# Side-chain swaps in a minibinder against a DUF4402 protein

The target was a bacterial DUF4402 domain-containing protein, possibly a single domain of it.

Target sequence: MLSFFAVVLSGLLWWAGTPARAAFAPTVALIPVSGIVTGQPESVKFSGQAQVSSELVLDTSKFNLPPAVILTFDLSGVSGTGSSSGAKYVAGGNGTNVYRRLVSADTVEITFPFTRGTTMSVSSAGLSSVRSGVVTFALSFDTNTGAITSGTANIAGPAFPY

Starting binder sequence: MSERIKKIIEFFKSNKEYYPNVSYYYDKEEKLYRFVNSKELNPKIGSYLITEFAFDEDGDIVSLKQEFFDDKKELEEEVKKYK

Predicted complex (target, then binder):
Amino acid sequence: MLSFFAVVLSGLLWWAGTPARAAFAPTVALIPVSGIVTGQPESVKFSGQAQVSSELVLDTSKFNLPPAVILTFDLSGVSGTGSSSGAKYVAGGNGTNVYRRLVSADTVEITFPFTRGTTMSVSSAGLSSVRSGVVTFALSFDTNTGAITSGTANIAGPAFPY
Amino acid sequence: MSERIKKIIEFFKSNKEYYPNVSYYYDKEEKLYRFVNSKELNPKIGSYLITEFAFDEDGDIVSLKQEFFDDKKELEEEVKKYK
Repeated sequence: MLSFFAVVLSGLLWWAGTPARAAFAPTVALIPVSGIVTGQPESVKFSGQAQVSSELVLDTSKFNLPPAVILTFDLSGVSGTGSSSGAKYVAGGNGTNVYRRLVSADTVEITFPFTRGTTMSVSSAGLSSVRSGVVTFALSFDTNTGAITSGTANIAGPAFPY
Repeated sequence: MSERIKKIIEFFKSNKEYYPNVSYYYDKEEKLYRFVNSKELNPKIGSYLITEFAFDEDGDIVSLKQEFFDDKKELEEEVKKYK
């Protein structure tokens, strides 16, 4: 049946694609973030706002499950200050996607890289000299739309040692 | 094994609050030490994750990836694939 192709619209449809057709644009929340990652060479105090988008999954071939969302996390608005040096640190992890069942309250933990300086840079040979921390999001959702209605985020955890 | 890899092993052993279930192995094909953590974030709503850290022989991190699950059995089955 030709609907395979009528689906470009879908290509997203299950595809593969994006679905992200205009009619289903994700909703976005700015979640305040704070916390301290301890460890060497110094502790880093983070603050700022994470941008979290939530896209309701409207078509799954297996509707025996509750509705779901795809969450995308962008930490570019989060920065840190070294406790000894006063230096700036930047967090990475932009664009991390997480598929979750849609529930009224959910917890998502993201391990994120960070490095000293004003721009996150990761070489193709690896994340040499990059440290990591953990941010835990506690998010509330409108279970009819998938929109994030409130949230908090705490950064913690010791950084990786060298 | 380098001194930095030994420190990474001790780091995970000393930080079980954040990394409660870590195992590691040496991937001979890629010459990487892979550390796999599994964690139950919130069993009431079925929030579980696996985090894999890969370090080269000098102890520099090469990759970090996470996978999320809402079924504990799926988590347990996936963890077995990292042995």

All structures and effects on binding described here were predicted by computation, and none was measured in an experiment.

## Trial 1: I61F

The starting binder was the first template. Its I61, in a loop, rested against target L127 and F160. The I61F change was predicted to hurt binding. The variant could not be placed reliably on the target, so its contacts were unknown. A rigid ring may have fitted this hydrophobic spot less well than a compact, branched side chain.

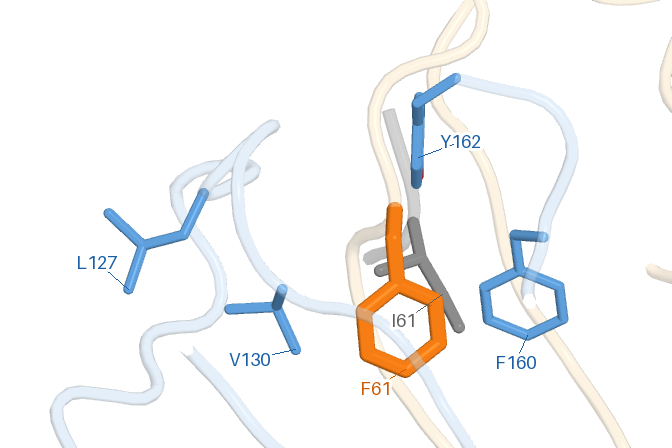
I61F with target L127, V130, F160 and Y162, showing the old side chain in gray, the new one in orange and target residues in blue. Here and below, any dashes link polar atoms that lie close in one sampled model; the text counts only contacts that most of the models share.

## Trial 2: Y18Q, Y19V and Q66N

Binder loop residue Y18 lay along target A156, G157 and P158, hydrogen-bonding to the G157 backbone, while Y19 grazed V134. In strand 4, Q66 touched target I110 and hydrogen-bonded to both the side chain and backbone of T111. Basically, the three swaps pushed predicted binding far downward. No dependable pose emerged. Removing two rings and shortening a hydrogen-bonding side chain could each have contributed, but their effects could not be separated.

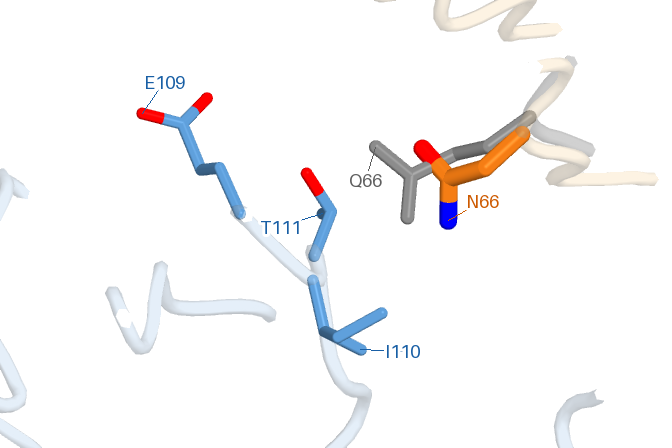
Q66N with target E109, I110 and T111.

## Trial 3: N42Y

N42, in binder strand 2, made only glancing contact with target T107. Introduced into this binder, N42Y was a large setback for predicted binding. The placement of the binder became uncertain. So faint an original contact did not explain the loss, although the site may have had little room for a ring.

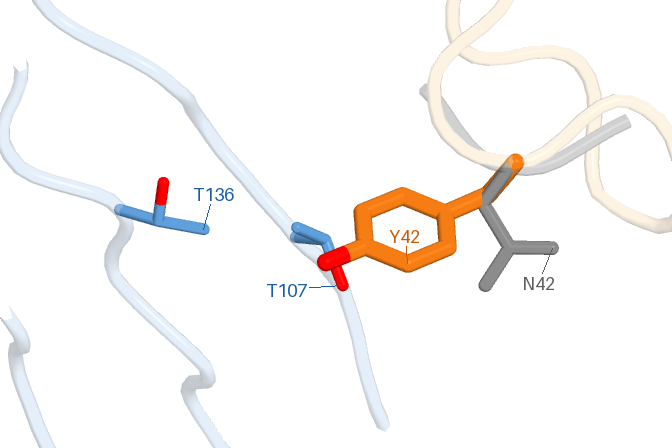
N42Y with target T107 and T136.

## Trial 4: F69D

F69, in binder strand 4, hydrogen-bonded to target R100 through its backbone. The F69D change was predicted to hurt binding severely. Again there was no trustworthy pose. Aspartate has the same backbone groups, so the cause may have been indirect: the phenyl ring perhaps supported the binder's own fold and held this strand in position.

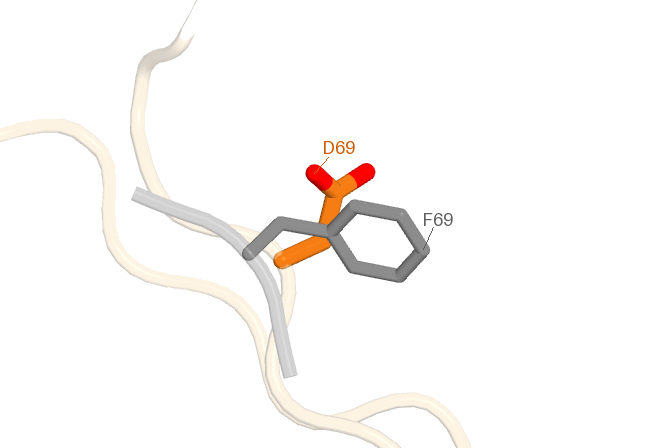
F69D, with no target residue close enough to be drawn.

## Trial 5: T51R

T51, in binder strand 3, just brushed target T111. Basically, T51R pushed predicted binding upward, and the variant became the template.

R51 formed a salt bridge with target E109, already a partner of binder K39. Elsewhere, binder Y19 settled against V134 and N42 hydrogen-bonded to T107, while F53 left T111, I61 left L127 and Q66 left I110. The gain probably came from a long, positive side chain reaching a carboxylate that threonine could not.

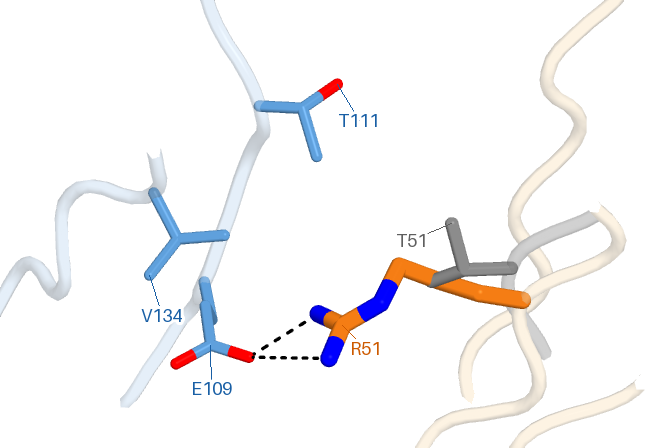
T51R with target E109, T111 and V134.

## Trial 6: Y19W

In the template, binder loop residue Y19 leaned on target V134. Introduced into this binder, Y19W was a setback for predicted binding, and tyrosine was retained. W19 still met V134, and binder G46 even gained a backbone hydrogen bond to target R101. The contacts therefore offered no explanation, beyond showing that the larger ring found no new partner.

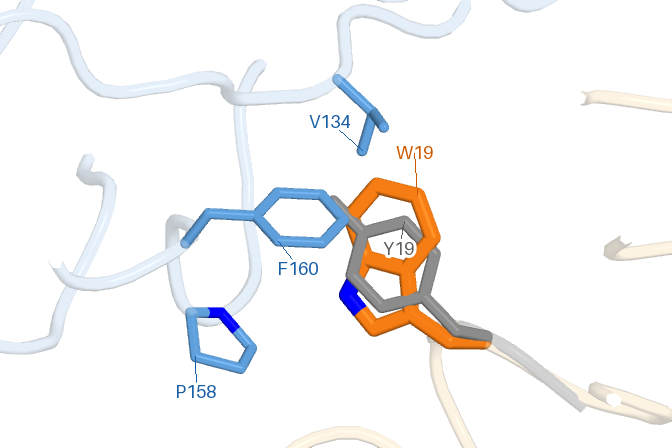
Y19W with target V134, P158 and F160.

## Trial 7: I8Y, I45N and F68H

Binder I8, in helix 1, skimmed target P161. Loop residue I45 touched D106 and made a backbone hydrogen bond to R101, and F68, in strand 4, sat against V98, R100 and V108. The combined change was predicted to help binding, and all three swaps entered the template.

Y8 reached target F160 and P161, while N45 traded the contacts of isoleucine for one with A105. H68 kept the neighbors of phenylalanine and added a hydrogen bond to the E109 backbone, and binder I61 returned to L127. Broader aromatic packing and the new polar link were both plausible contributors, but no swap could be credited alone.

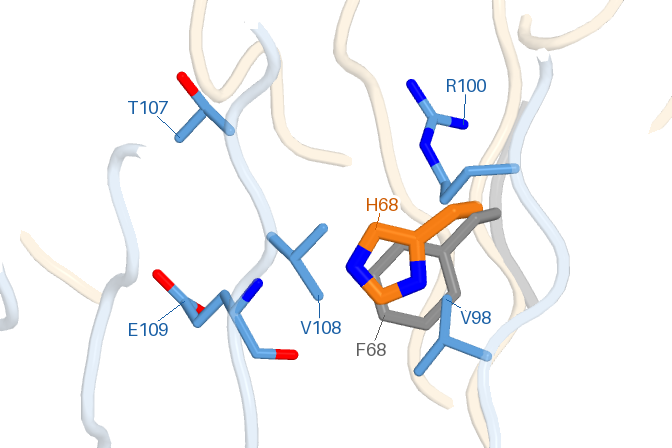
F68H with target V98, R100, T107, V108 and E109.

## Trial 8: F11R

F11, in binder helix 1, covered the target's C-terminal stretch from P158 through P161. Basically, F11R pushed predicted binding sharply downward, and the template stood.

R11 touched target F160 and Y162 but lost P158, A159 and P161. Binder Y19 picked up F160, and F55 moved from F160 to P161. A flexible, charged side chain was probably a poor substitute for a flat ring against this nonpolar, proline-rich surface.

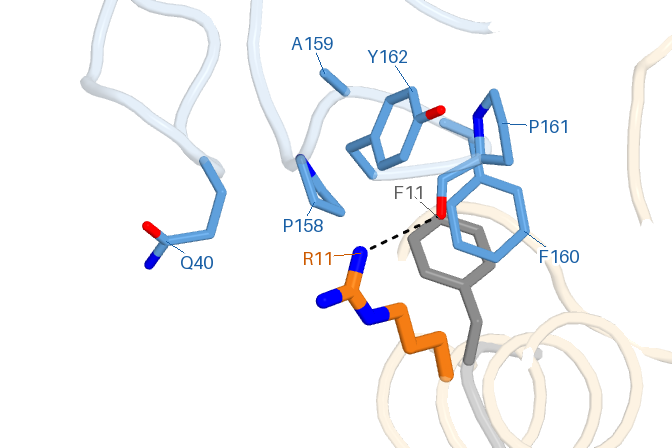
F11R with target Q40 and P158 through Y162.

## Trial 9: Y18H

Binder loop residue Y18 still lay along target A156, G157 and P158. Introduced into this binder, Y18H was an improvement for predicted binding, and it was carried into the template.

H18 touched the same residues, but its surroundings rearranged. Binder Y19 left V134 for F160 and hydrogen-bonded to the P158 backbone. Binder F12 moved from F160 to P161, and F55 released F160. The smaller ring may have preserved a flat contact while letting its neighbor settle more favorably.

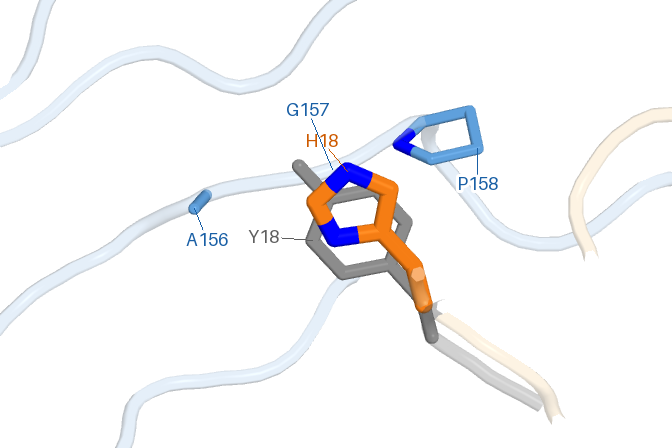
Y18H with target A156, G157 and P158.

## Trial 10: L64Q

L64, in binder strand 4, nestled against target T111 and F160. The L64Q change was predicted to hurt binding greatly, so leucine stayed.

Q64 hydrogen-bonded to target T111 and Y162 but no longer touched F160. Binder R51 also lost F160 and I61 lost S128, while F12 returned from P161 to F160 and Y19 regained V134. The new hydrogen bonds apparently did not repay the loss of hydrophobic packing, perhaps because an amide is costly to strip of water.

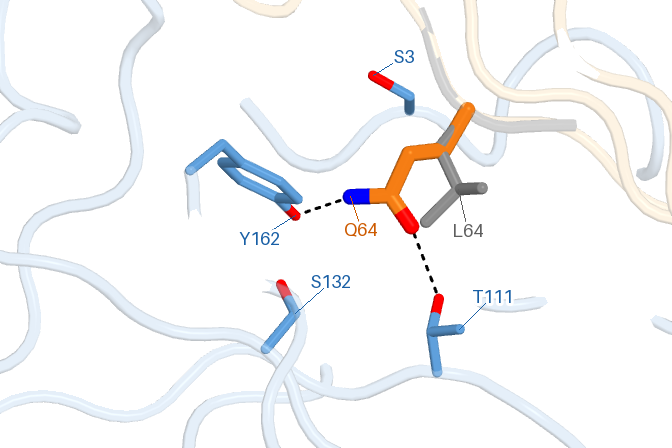
L64Q with target S3, T111, S132 and Y162.

## Trial 11: L41A, N45K and L49Y

Binder L41, in strand 2, spanned target T107, V108 and E109, and L49, in strand 3, also touched E109. Loop residue N45 met A105 and made a backbone hydrogen bond to R101. Basically, these swaps pushed predicted binding steeply downward, and none was kept.

The complex could not be modelled with confidence. Alanine may have left a gap, lysine may have been repelled by target R100 and R101, and tyrosine may have crowded E109. The trial could not distinguish these possibilities.

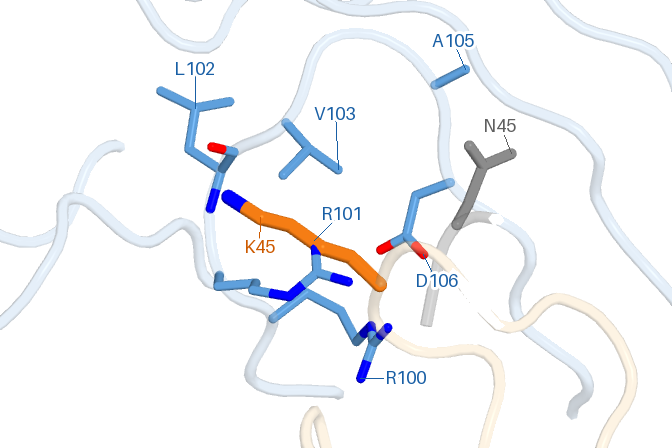
N45K with target R100, R101, L102, V103, A105 and D106.

## Trial 12: F12Y

F12, in binder helix 1, rested on target P161. Introduced into this binder, F12Y was a major setback for predicted binding, and the template was unchanged.

Y12 kept that contact, but binder G46 lost its backbone hydrogen bond to R100 and L64 lost F160. Nothing local explained so large an effect. The added hydroxyl may have disturbed the seating of the helix, with consequences across the interface.

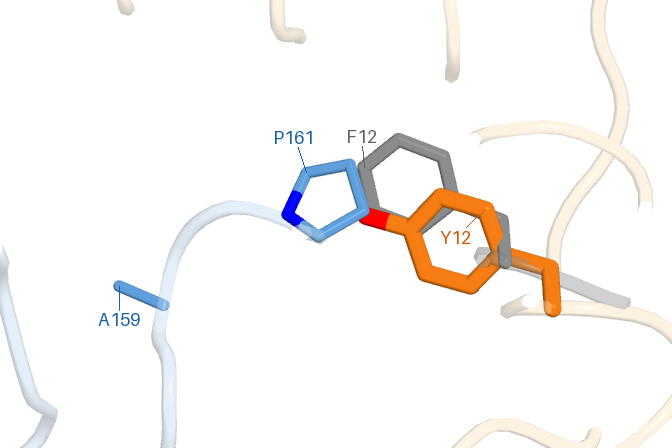
F12Y with target A159 and P161.

## Trial 13: N42H, G46D and L64V

Binder N42 touched and hydrogen-bonded to target T107. G46, in strand 3, made backbone hydrogen bonds to R100 and R101, and L64 lay against T111 and F160. The combined change was predicted to hurt binding badly and was not adopted.

The binder shifted on the target. H42 and D46 found no stable partners, V64 landed on target I70 and Y99, and binder Y8 and F11 both lost P161, with Y8 also leaving Y162. Replacing glycine may have disrupted the close backbone approach, but either of the other swaps could also have been responsible.

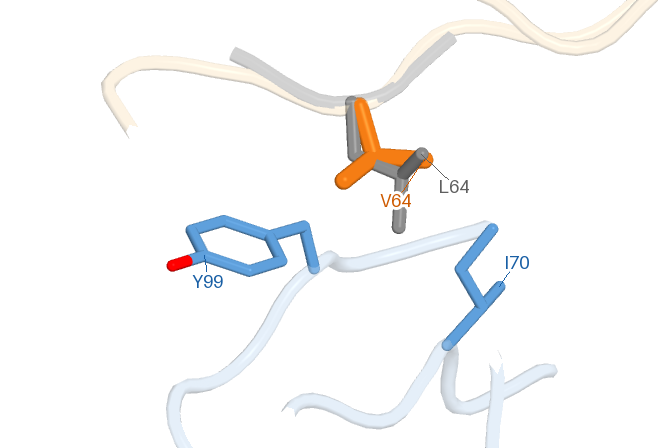
L64V with target I70 and Y99.

## Trial 14: H68Y

Binder H68 sat against target V98, R100 and V108 and hydrogen-bonded to the E109 backbone. Basically, H68Y pushed predicted binding far downward, so histidine remained.

Y68 reproduced all those contacts, and the differences appeared far away. Binder Y19 lost its packing and hydrogen bond with P158, and F12 left P161, although Y8 and F12 gained F160 and F11 gained A159. The longer side chain may have kept its hydrogen bond only by displacing the binder a little.

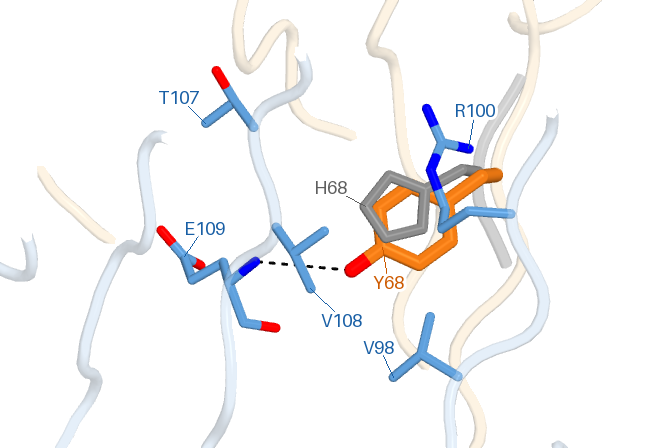
H68Y with target V98, R100, T107, V108 and E109.

## Trial 15: Y19F

Binder Y19 now touched target P158 and F160 and hydrogen-bonded to the P158 backbone. Introduced into this binder, Y19F was a setback for predicted binding, and the template kept tyrosine.

F19 contacted V134, P158 and F160 but had no hydroxyl for the hydrogen bond. Binder F11 moved from P161 to Y162, F12 lost P161 and R51 lost F160. The hydroxyl probably helped to position the ring, although tyrosine had also outperformed tryptophan before this bond appeared.

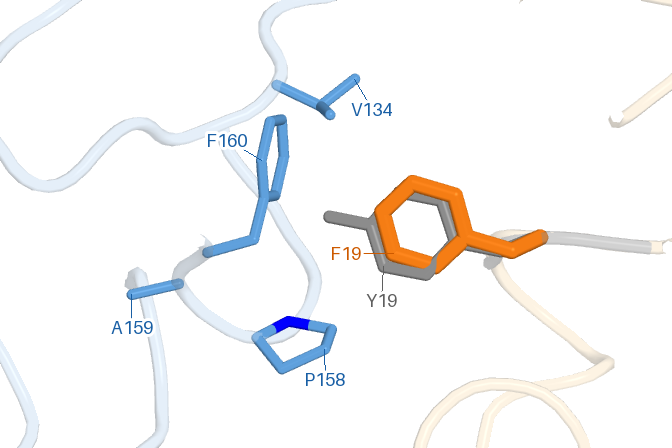
Y19F with target V134, P158, A159 and F160.

## What this target wants from a binder

The best design came from trial 9 and carried I8Y, Y18H, I45N, T51R and F68H. Its interface was modelled with confidence, and its predicted binding was far better than that of the starting binder.

Final binder sequence: MSERIKKYIEFFKSNKEHYPNVSYYYDKEEKLYRFVNSKELNPKNGSYLIREFAFDEDGDIVSLKQEHFDDKKELEEEVKKYK

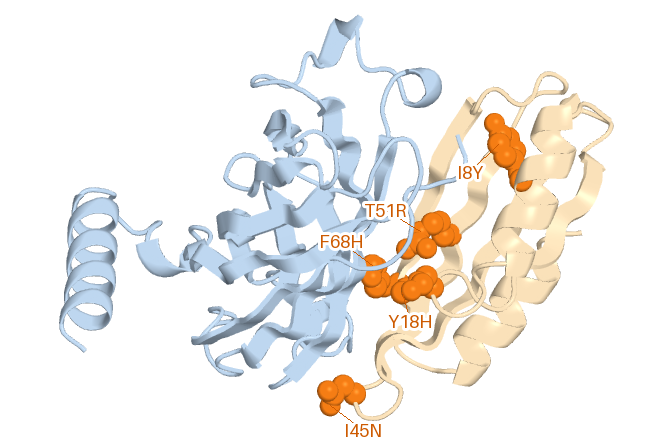
The whole final complex, with the target in pale blue, the binder in pale orange and side chains that differ from the start as orange spheres.

Along the target's C-terminal stretch, A156 to Y162, the predictions favored rings and hydrophobic packing. Binder F11 and F12 did best as phenylalanine, position 18 as histidine and position 19 as tyrosine, with Y8, F53 and F55 extending the aromatic surface. Aliphatic I61 and L64 linked this patch to target L127 and T111, respectively.

Along the target's strands, the predictions favored matched charges and closely fitted hydrogen bonds. Binder K39 and R51 paired with E109, and D70 with R100 and R101. Small N42 and S47 bonded to T107, the backbones of N45 and G46 engaged the arginine pair, and Q66 and H68 bonded to the E109 backbone. L41 and L49 supplied packing, although they, like several of these residues, were never tested alone.

The predictions disfavored charged or polar replacements for binder F11, L64 and F69, an added hydroxyl at 12, a missing one at 19, and bulkier side chains at 19, 42, 61 and 68. Keeping or adding a local contact was not enough, as several swaps did so and still lowered predicted binding.